Nanobody variants against a bacterial sulfurtransferase

Target sulfurtransferase: MAILDGGLGKWIAEQRPVESGWPAPPAGHFTARRGGMAVADKQQMLDNLSSRAAQVVDARSISRFTGDDPEPRPGMASGHIPGAVCLPYASLFAHDGTWHDREELRRRFIAAGVDLDRPVITTCGSGVTAADLLFALHLLGKQDVTLYDGSWSEWGADPATPKATGHA

Starting nanobody, numbered sequentially along the chain: QVQLQESGGGLVQAGGSLRLSCAVSGISSSRNPIYWYRQAPGKQRELVAIIYPGGETFYADSAKGRFTISRDNTKNTVYLQMDNLKPEDTAVYYCNANVDEVEYWGQGTQVTVSS

This is the structural model for those sequences.
């Protein structure tokens, strides 16, 4: 029996039913799943640079995203995946560590440049805090969210992957 | 210094239960999210459950209905109660915290579920 603390169960029960049109047409491409969660690999992220099928949202701090601060581990490039937007995971919580409510979360995603009607891929440094972005989007009722769990530790360490700096 | 130490793993038959513990020191588990991950041999790690400071919990679909994450503030310890275990739950289980963008991982505890 699943027991959910802190009212998440109520949040889930109030969300809309599972999206019925996914995937509407067979495109010959299926998202890999791990533990019931959609996960992207590096090649899918590379393909997304051209297709722009999904929006990439980075949970790292703004200064790491822009490249103004170095990565904590040596051997990693500074910056972000080209085309990504930044919503630091800490911004999902109030000062007391509790989640912002649904309307405030929605406003913060929109202010970061996310179109909530389009697919989202979440990423971060190592894939951990990208889960916080994914959970926040699930609280908003959004189901087309994919996790890039390789995150910057994979992308930033690969000299062949493109990088961007600055705010965009 | 932040440290996380898992315990409670072991060998159990399918349908059995185990309770994992993540002893946290150097930070408060009541002010920082604590994550449980698992990794089976030859597979990528996967998220299992999260507990947030406000008490909100998140479960991967593979864990829903069978696993329960909880916290004991007096012991600064996070638990993962795993019921109705299946062979596919066999993995090393890790707890994790992310503080100021620094990730802290425990050493892991082995869970083996025999059929």
């Amino acid at each position: 029996m699943a027991i959910l603390d802190g009212g998440l169960g109520k949040w889930i029960a109030e969300q809309r039913p599972v999206e019925s049109g996914w995937p509407a047409p067979p495109a010959g491409h299926f998202t890999a799943r791990r533990g019931g969660m959609a996960v992207a690999d590096k090649q899918q992220m590379l393909d997304n640079l051209s297709s722009r099928a999904a929006q990439v949202v980075d949970a790292r701090s703004i200064s790491r995203f822009t490249g103004d601060d170095p990565e904590p581990r040596p051997g990693m490039a500074s910056g972000h995946i080209p085309g990504a937007v930044c919503l630091p995971y800490a911004s999902l919580f109030a000062h007391d560590g509790t989640w912002h409510d649904r309307e405030e979360l929605r406003r913060r995603f929109i202010a970061a440049g996310v179109d909530l009607d389009r697919p989202v891929i979440t990423t971060c440094g190592s894939g951990v805090t990208a889960a916080d972005l994914l959970f926040a989007l699930h609280l908003l009722g959004k189901q087309d969210v994919t996790l890039y769990d390789g995150s910057w530790s994979e992308w930033g360490a690969d000299p062949a992957t493109p990088k961007a700096t600055g705010h965009a | 210094q932040v440290q996380l130490q898992e315990s409670g793993g072991g060998l159990v038959q399918a349908g059995g239960s185990l309770r994992l513990s993540c002893a946290v020191s150097g930070i408060s588990s009541s002010r920082n999210p604590i994550y449980w991950y698992r990794q089976a041999p030859g597979k990528q790690r996967e998220l299992v459950a999260i507990i947030y400071p406000g008490g909100e919990t998140f479960y991967a679909d593979s864990a829903k209905g069978r696993f329960t994450i909880s916290r004991d503030n007096t012991k600064n310890t996070v638990y993962l109660q795993m019921d109705n275990l299946k062979p596919e739950d066999t993995a090393v289980y890790y707890c994790n915290a992310n503080v100021d963008e620094v990730e802290y991982w425990g050493q892991g505890t082995q869970v083996t579920v025999s059929s």

All structures and binding effects here are computed rather than measured, and they may be mistaken.

Variant 1. G54N, in CDR2, is expected to hurt binding badly. The binder's G54 only grazes target G97 and T98, and with asparagine there the nanobody cannot be placed reliably. The loop may need glycine's small size or backbone freedom, though the contacts do not settle this. The starting design remains the baseline.

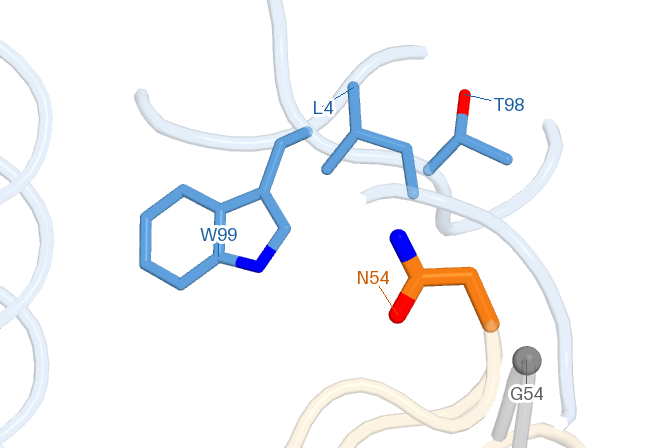
G54N near target L4, T98 and W99, with the old side chain gray, the new one orange and target residues blue. Each close-up shows one of several predicted models, with close polar atoms joined by dashes; a bond that most other predictions lack is treated as absent in the text.

Variant 2. Y52L+E56Q, both in CDR2, is expected to hurt. The binder's Y52 lies against target F93, W99, D132 and F135 and hydrogen-bonds to D132. Leucine retains only F93 and W99, while Q56 loosens the contact E56 had with target W99. The binder shifts and its P33, L47 and I50 pick up aromatic contacts, apparently too little to compensate. Neither edit is kept.

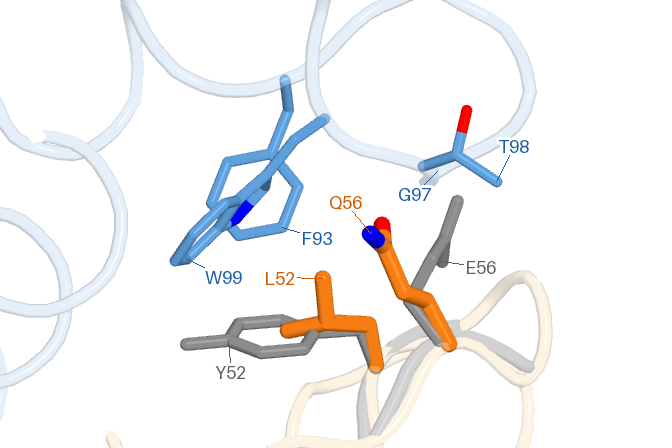
Y52L+E56Q with target F93, G97, T98 and W99, the old binder overlaid on the new pose.

Variant 3. Y52Q alone is expected to hurt severely. No dependable binding arrangement emerges. Glutamine can donate a hydrogen bond, but it probably cannot replace a broad ring that meets the target's aromatic residues while holding a hydroxyl at target D132. Y52 stays.

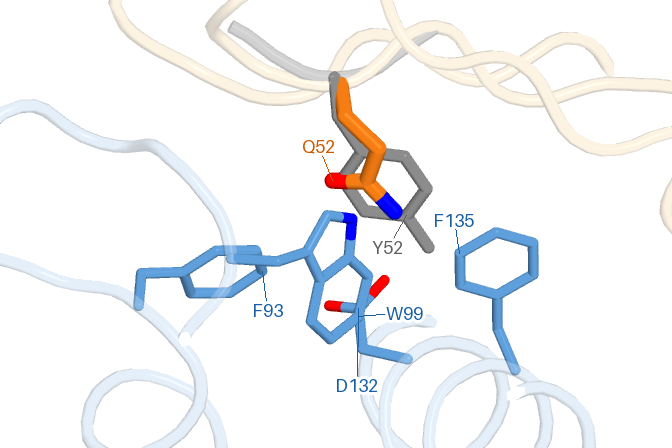
Y52Q superimposed on the earlier pose, with target F93, W99, D132 and F135.

Variant 4. Y59A, in CDR2, is expected to make little difference. Neither tyrosine nor alanine here touches the target consistently, which may be why the ring is dispensable. The pose adjusts and binder A60 meets target G35, with no clear benefit. The baseline is unchanged.

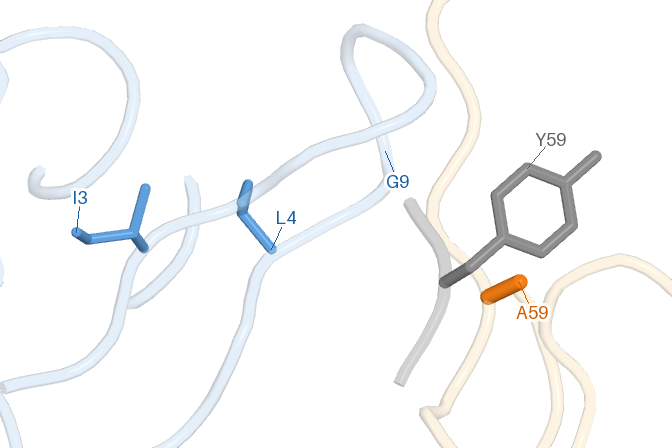
Y59A with target I3, L4 and G9.

Variant 5. With G55D, also in CDR2, binding is expected to stay about the same. The binder moves somewhat, but position 55 has no lasting target contact before or after, so the new charge presumably sits in solvent. The edit is not carried forward.

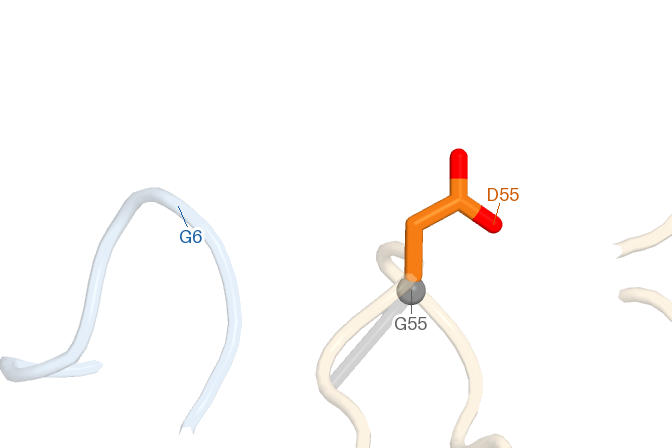
G55D with target G6.

Variant 6. Y52D+D100G, spanning CDR2 and CDR3, is expected to hurt a great deal. The binder adopts a different pose, in which D52 keeps only target F135 among the tyrosine's partners. G100 brushes target Y89 and F93, where D100 had no stable contact. Replacing a hydrogen-bond donor to target D132 with a like charge is a plausible cause, although the edits are not separated. Both are dropped.

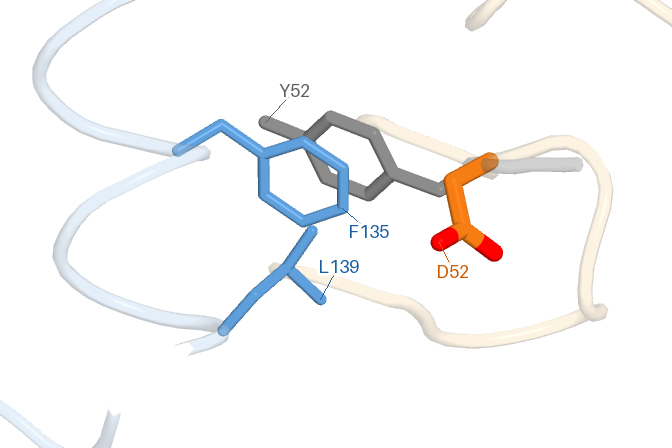
Y52D with target F135 and L139, the old binder overlaid on the new pose.

Variant 7. The CDR2 pair Y52N+T57I is expected to hurt. N52 rests only on target W99 and lacks the bond to D132, while isoleucine at 57 skims target F135 much as threonine did. In the shifted pose, binder P53 gains target F93, but binder L47 and F58 leave target M37, and binder N96 leaves target V128. The loosening seems to spread beyond the edited sites, and the baseline holds.

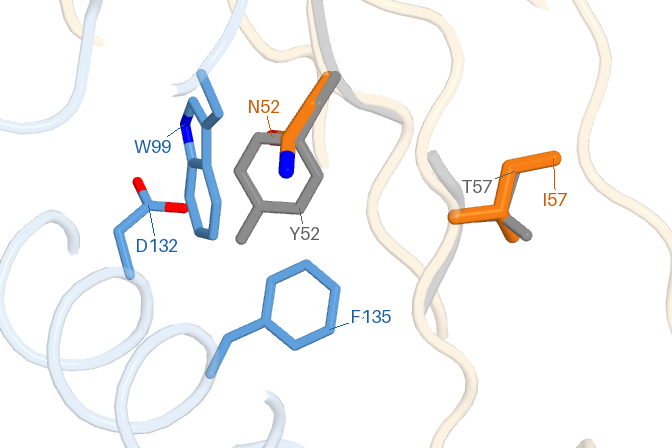
Y52N+T57I with target W99, D132 and F135, the old binder overlaid on the new pose.

Variant 8. D100E, in CDR3, is expected to be roughly neutral. The longer acid keeps the charge and just reaches target Y89. A shift brings binder R31, F58 and E101 against target D96, W22 and R60, respectively, yet these additions yield no evident predicted gain. D100 is retained.

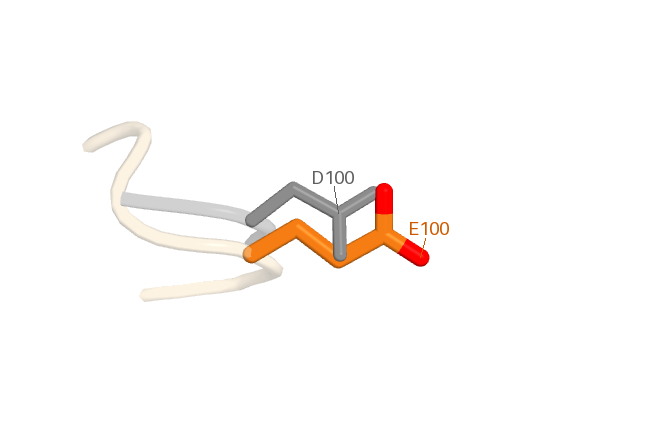
D100E, with no target residue near enough to draw.

Variant 9. Y35A, in CDR1, is expected to hurt greatly. The binder's Y35 presses against target V128 and D132 and, like binder Y52, hydrogen-bonds to D132. Alanine offers neither ring nor hydroxyl, and the variant has no convincing pose. This single edit points to Y35 as an anchor, and the tyrosine stays.

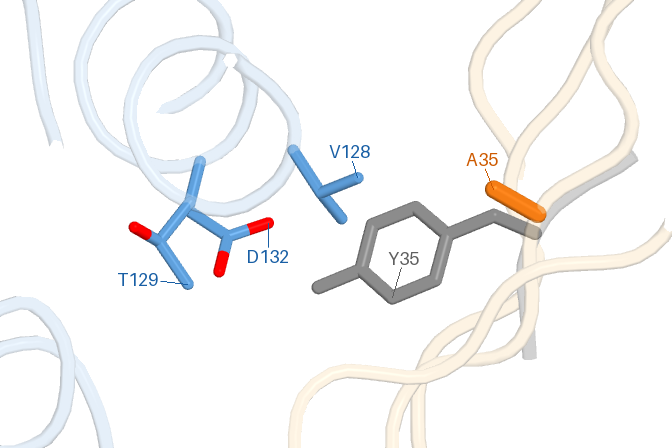
Y35A with target V128, T129 and D132.

Variant 10. F58W+Y59P, in CDR2, is expected to help. W58 preserves the phenylalanine's contacts with target M37, L134 and F135 and extends to H138. Position 59 still makes no regular target contact, and as the pose shifts, binder N98 gains a hydrogen bond to target Y89. The larger ring may cover this mostly hydrophobic patch better, and proline may stiffen the adjoining backbone, but neither edit can be credited alone. This variant becomes the baseline.

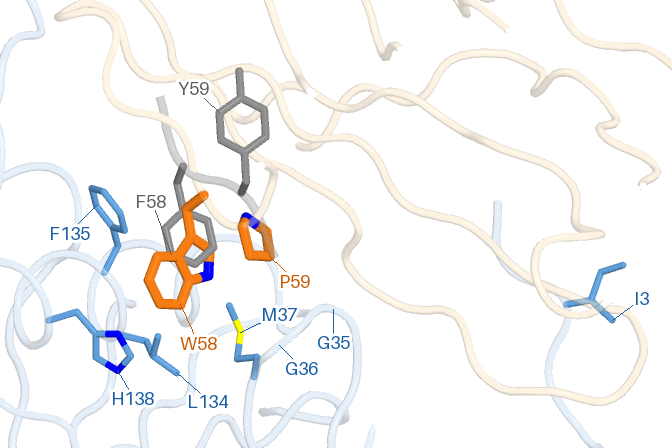
F58W+Y59P with target residues including M37, L134, F135 and H138.

Variant 11. R31V+Y52D, in CDR1 and CDR2, is expected to hurt sharply. In the baseline, binder R31 hydrogen-bonds to the backbone of target H95 and leans on D96. Valine's side chain cannot form that bond, and aspartate at 52 again removes the ring and risks repelling target D132. Either could contribute to the lack of a reliable pose, and neither is kept.

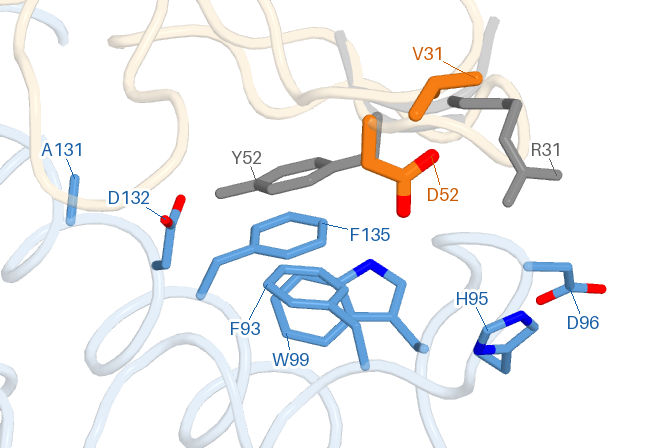
R31V+Y52D superimposed on the earlier pose, with target residues including H95, D96, W99 and D132.

Variant 12. W58L+P59Y is expected to hurt. Leucine touches target L8 and F135 but gives up M37, L134 and H138, while the restored Y59 has no consistent partner. The binder shifts, and its framework residues R45 and E46 lose contacts with the target loop at R34 and G35. Since position 59 tolerates alanine in variant 4, losing the ring at 58 is the likelier cause, though proline may matter too. W58 and P59 remain.

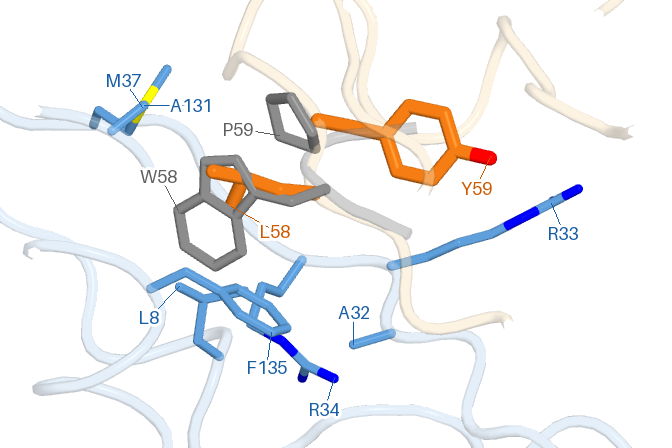
W58L+P59Y with target residues including L8, R34, M37 and F135, the old binder overlaid on the new pose.

Variant 13. P59Y+E101G is expected to hurt heavily. In CDR3, E101 forms a salt bridge with target R64 and hydrogen-bonds to the side chain and backbone of target S61. Glycine leaves only glancing contact with target R64 and Y89. Position 59 stays unengaged, but binder R45 and E46 lose contacts with target R34. Removal of the acid's polar network probably explains much of the decline, although it is not tested alone. The baseline stands.

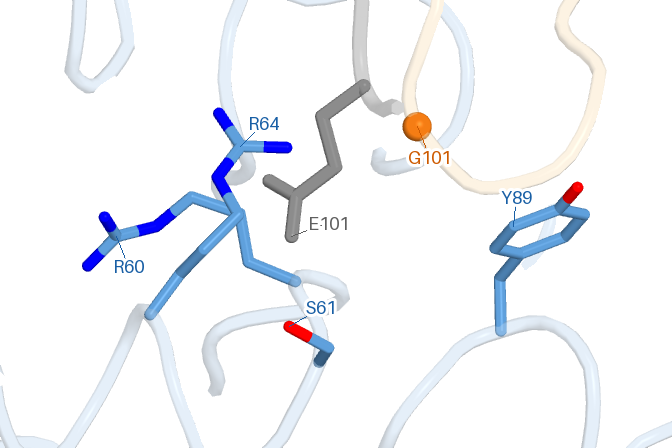
E101G with target R60, S61, R64 and Y89.

Variant 14. N98I, in CDR3, is expected to help. Asparagine hydrogen-bonds to target Y89 and touches T129, whereas isoleucine nestles against Y89, V128 and T129. A branched hydrocarbon likely suits the ring and methyl groups there better than an amide does. The gain comes despite losing that hydrogen bond, along with those from binder R45 and E46 to target R34 and G35 as the pose moves. N98I joins the baseline.

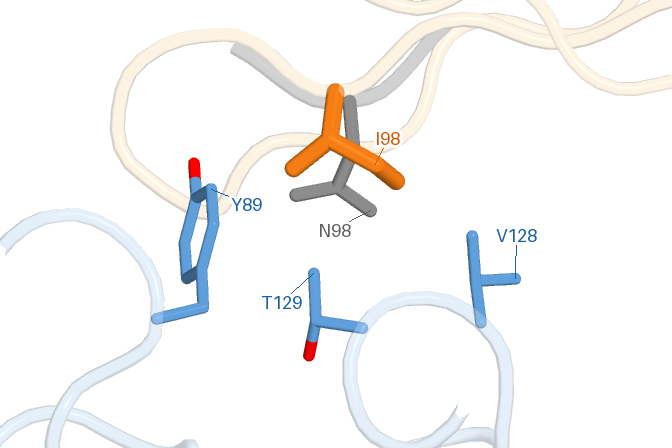
N98I with target Y89, V128 and T129.

Variant 15. Y52F+W58L is expected to hurt badly. F52 meets all the tyrosine's packing partners but cannot hydrogen-bond to target D132. W58, which in this baseline covers target G35, M37 and F135, shrinks to a leucine touching only F135. Binder R45 and W105 also lose contacts with target S126 and V128, though binder R31 gains a bond to the backbone of target D96. The decline exceeds that in variant 12, hinting that the hydroxyl matters, but the baselines and accompanying edits differ. Both edits are discarded.

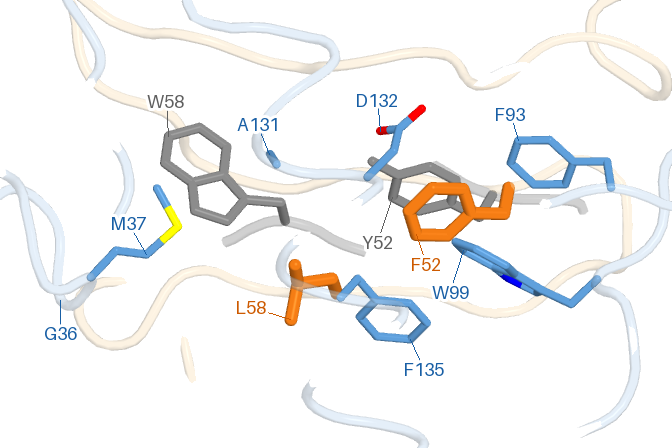
Y52F+W58L with target residues including M37, F93, W99, D132 and F135.

Variant 16. The CDR3 pair V99F+E103Q is expected to hurt severely. F99 loses valine's faint contact with target Y89, while Q103 keeps the hydrogen bond to target S126 and adds V128. These local changes hardly explain the result. The cost may lie in the shifted pose, where binder I98 leaves target Y89, and binder R45 and E101 lose their bonds to the backbone of target S126 and S61. The baseline is retained.

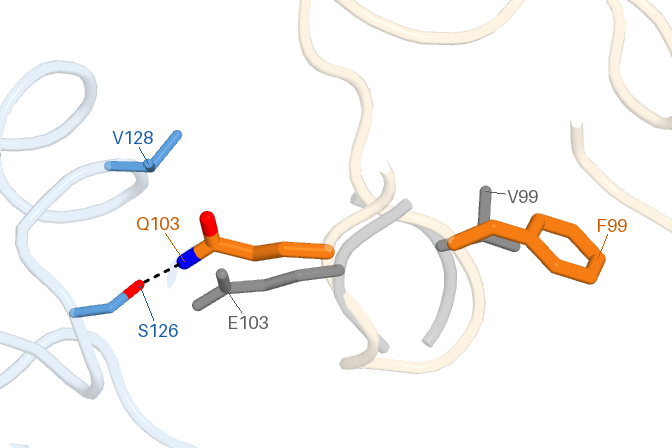
V99F+E103Q with target S126 and V128.

Variant 17. On its own, Y52G is expected to hurt greatly. Glycine removes the whole side chain that spans target F93, W99, D132 and F135, and no trustworthy pose remains. Together with variant 3, this suggests that the interface depends on Y52 itself. The edit is dropped.

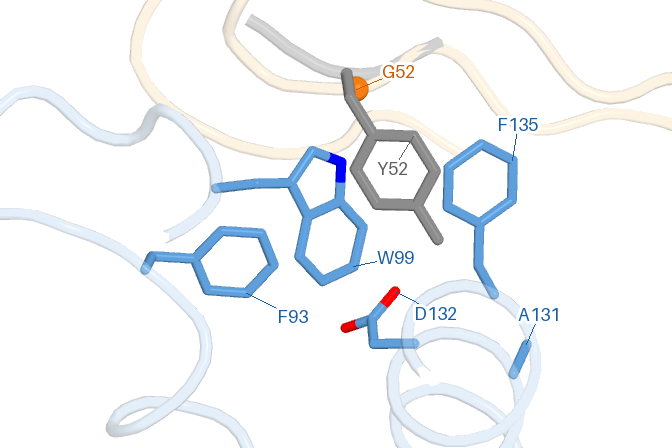
Y52G superimposed on the earlier pose, with target F93, W99, A131, D132 and F135.

Variant 18. Y35F+Y52H is expected to hurt a great deal. Both positions keep a ring but lose the hydroxyl that bonds to target D132, and the complex cannot be modelled with confidence. Phenylalanine has no side-chain donor, and histidine's may not reach far enough. Aromatic character alone seems insufficient, though the share of each edit is unknown. Neither is adopted.

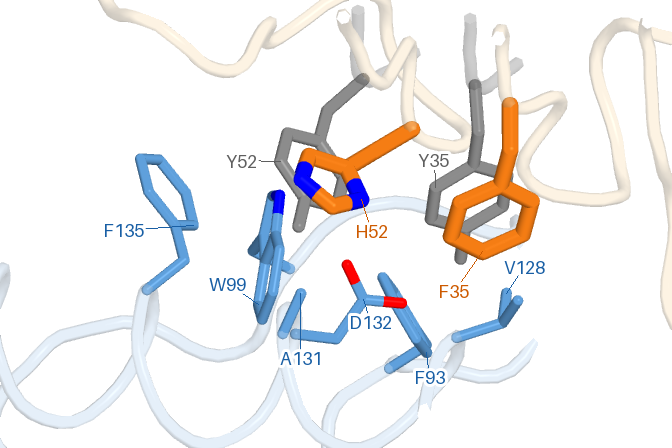
Y35F+Y52H with target residues including F93, W99, V128, D132 and F135.

The best design overall is variant 14, which carries F58W+Y59P+N98I. It is predicted to bind far better than the starting nanobody, and its interface is modelled with confidence.

Final sequence: QVQLQESGGGLVQAGGSLRLSCAVSGISSSRNPIYWYRQAPGKQRELVAIIYPGGETWPADSAKGRFTISRDNTKNTVYLQMDNLKPEDTAVYYCNAIVDEVEYWGQGTQVTVSS

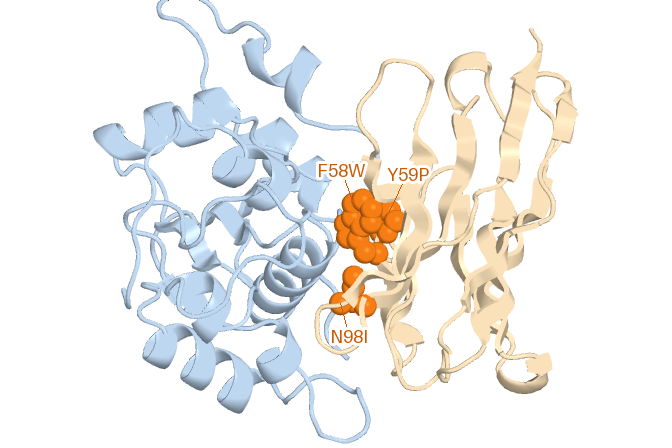
The whole final complex, with the target pale blue, the binder pale orange and side chains that differ from the start as orange spheres.

Against this target, the predictions favor tyrosines at binder positions 35 and 52, both hydrogen-bonded to target D132. The first ring rests on target V128, and the second among target F93, W99 and F135. They also favor keeping glutamate at binder 101, facing target S61 and R64, although that evidence comes from a paired edit. Around these anchors, the predicted gains accompany broader hydrophobic contact: isoleucine at binder 98 against target Y89, V128 and T129, and tryptophan at binder 58 against target M37 and F135, introduced together with proline at 59.

The predictions argue against replacing either anchoring tyrosine, and against asparagine in place of the binder's G54. Leucine at 58 and V99F+E103Q are also disfavored, though only combinations are tested. Single edits at binder 55, 59 and 100, which have little or no target contact, are expected to change little. The favored binder keeps its polar anchors and fits nonpolar side chains to the hydrophobic surfaces beside them.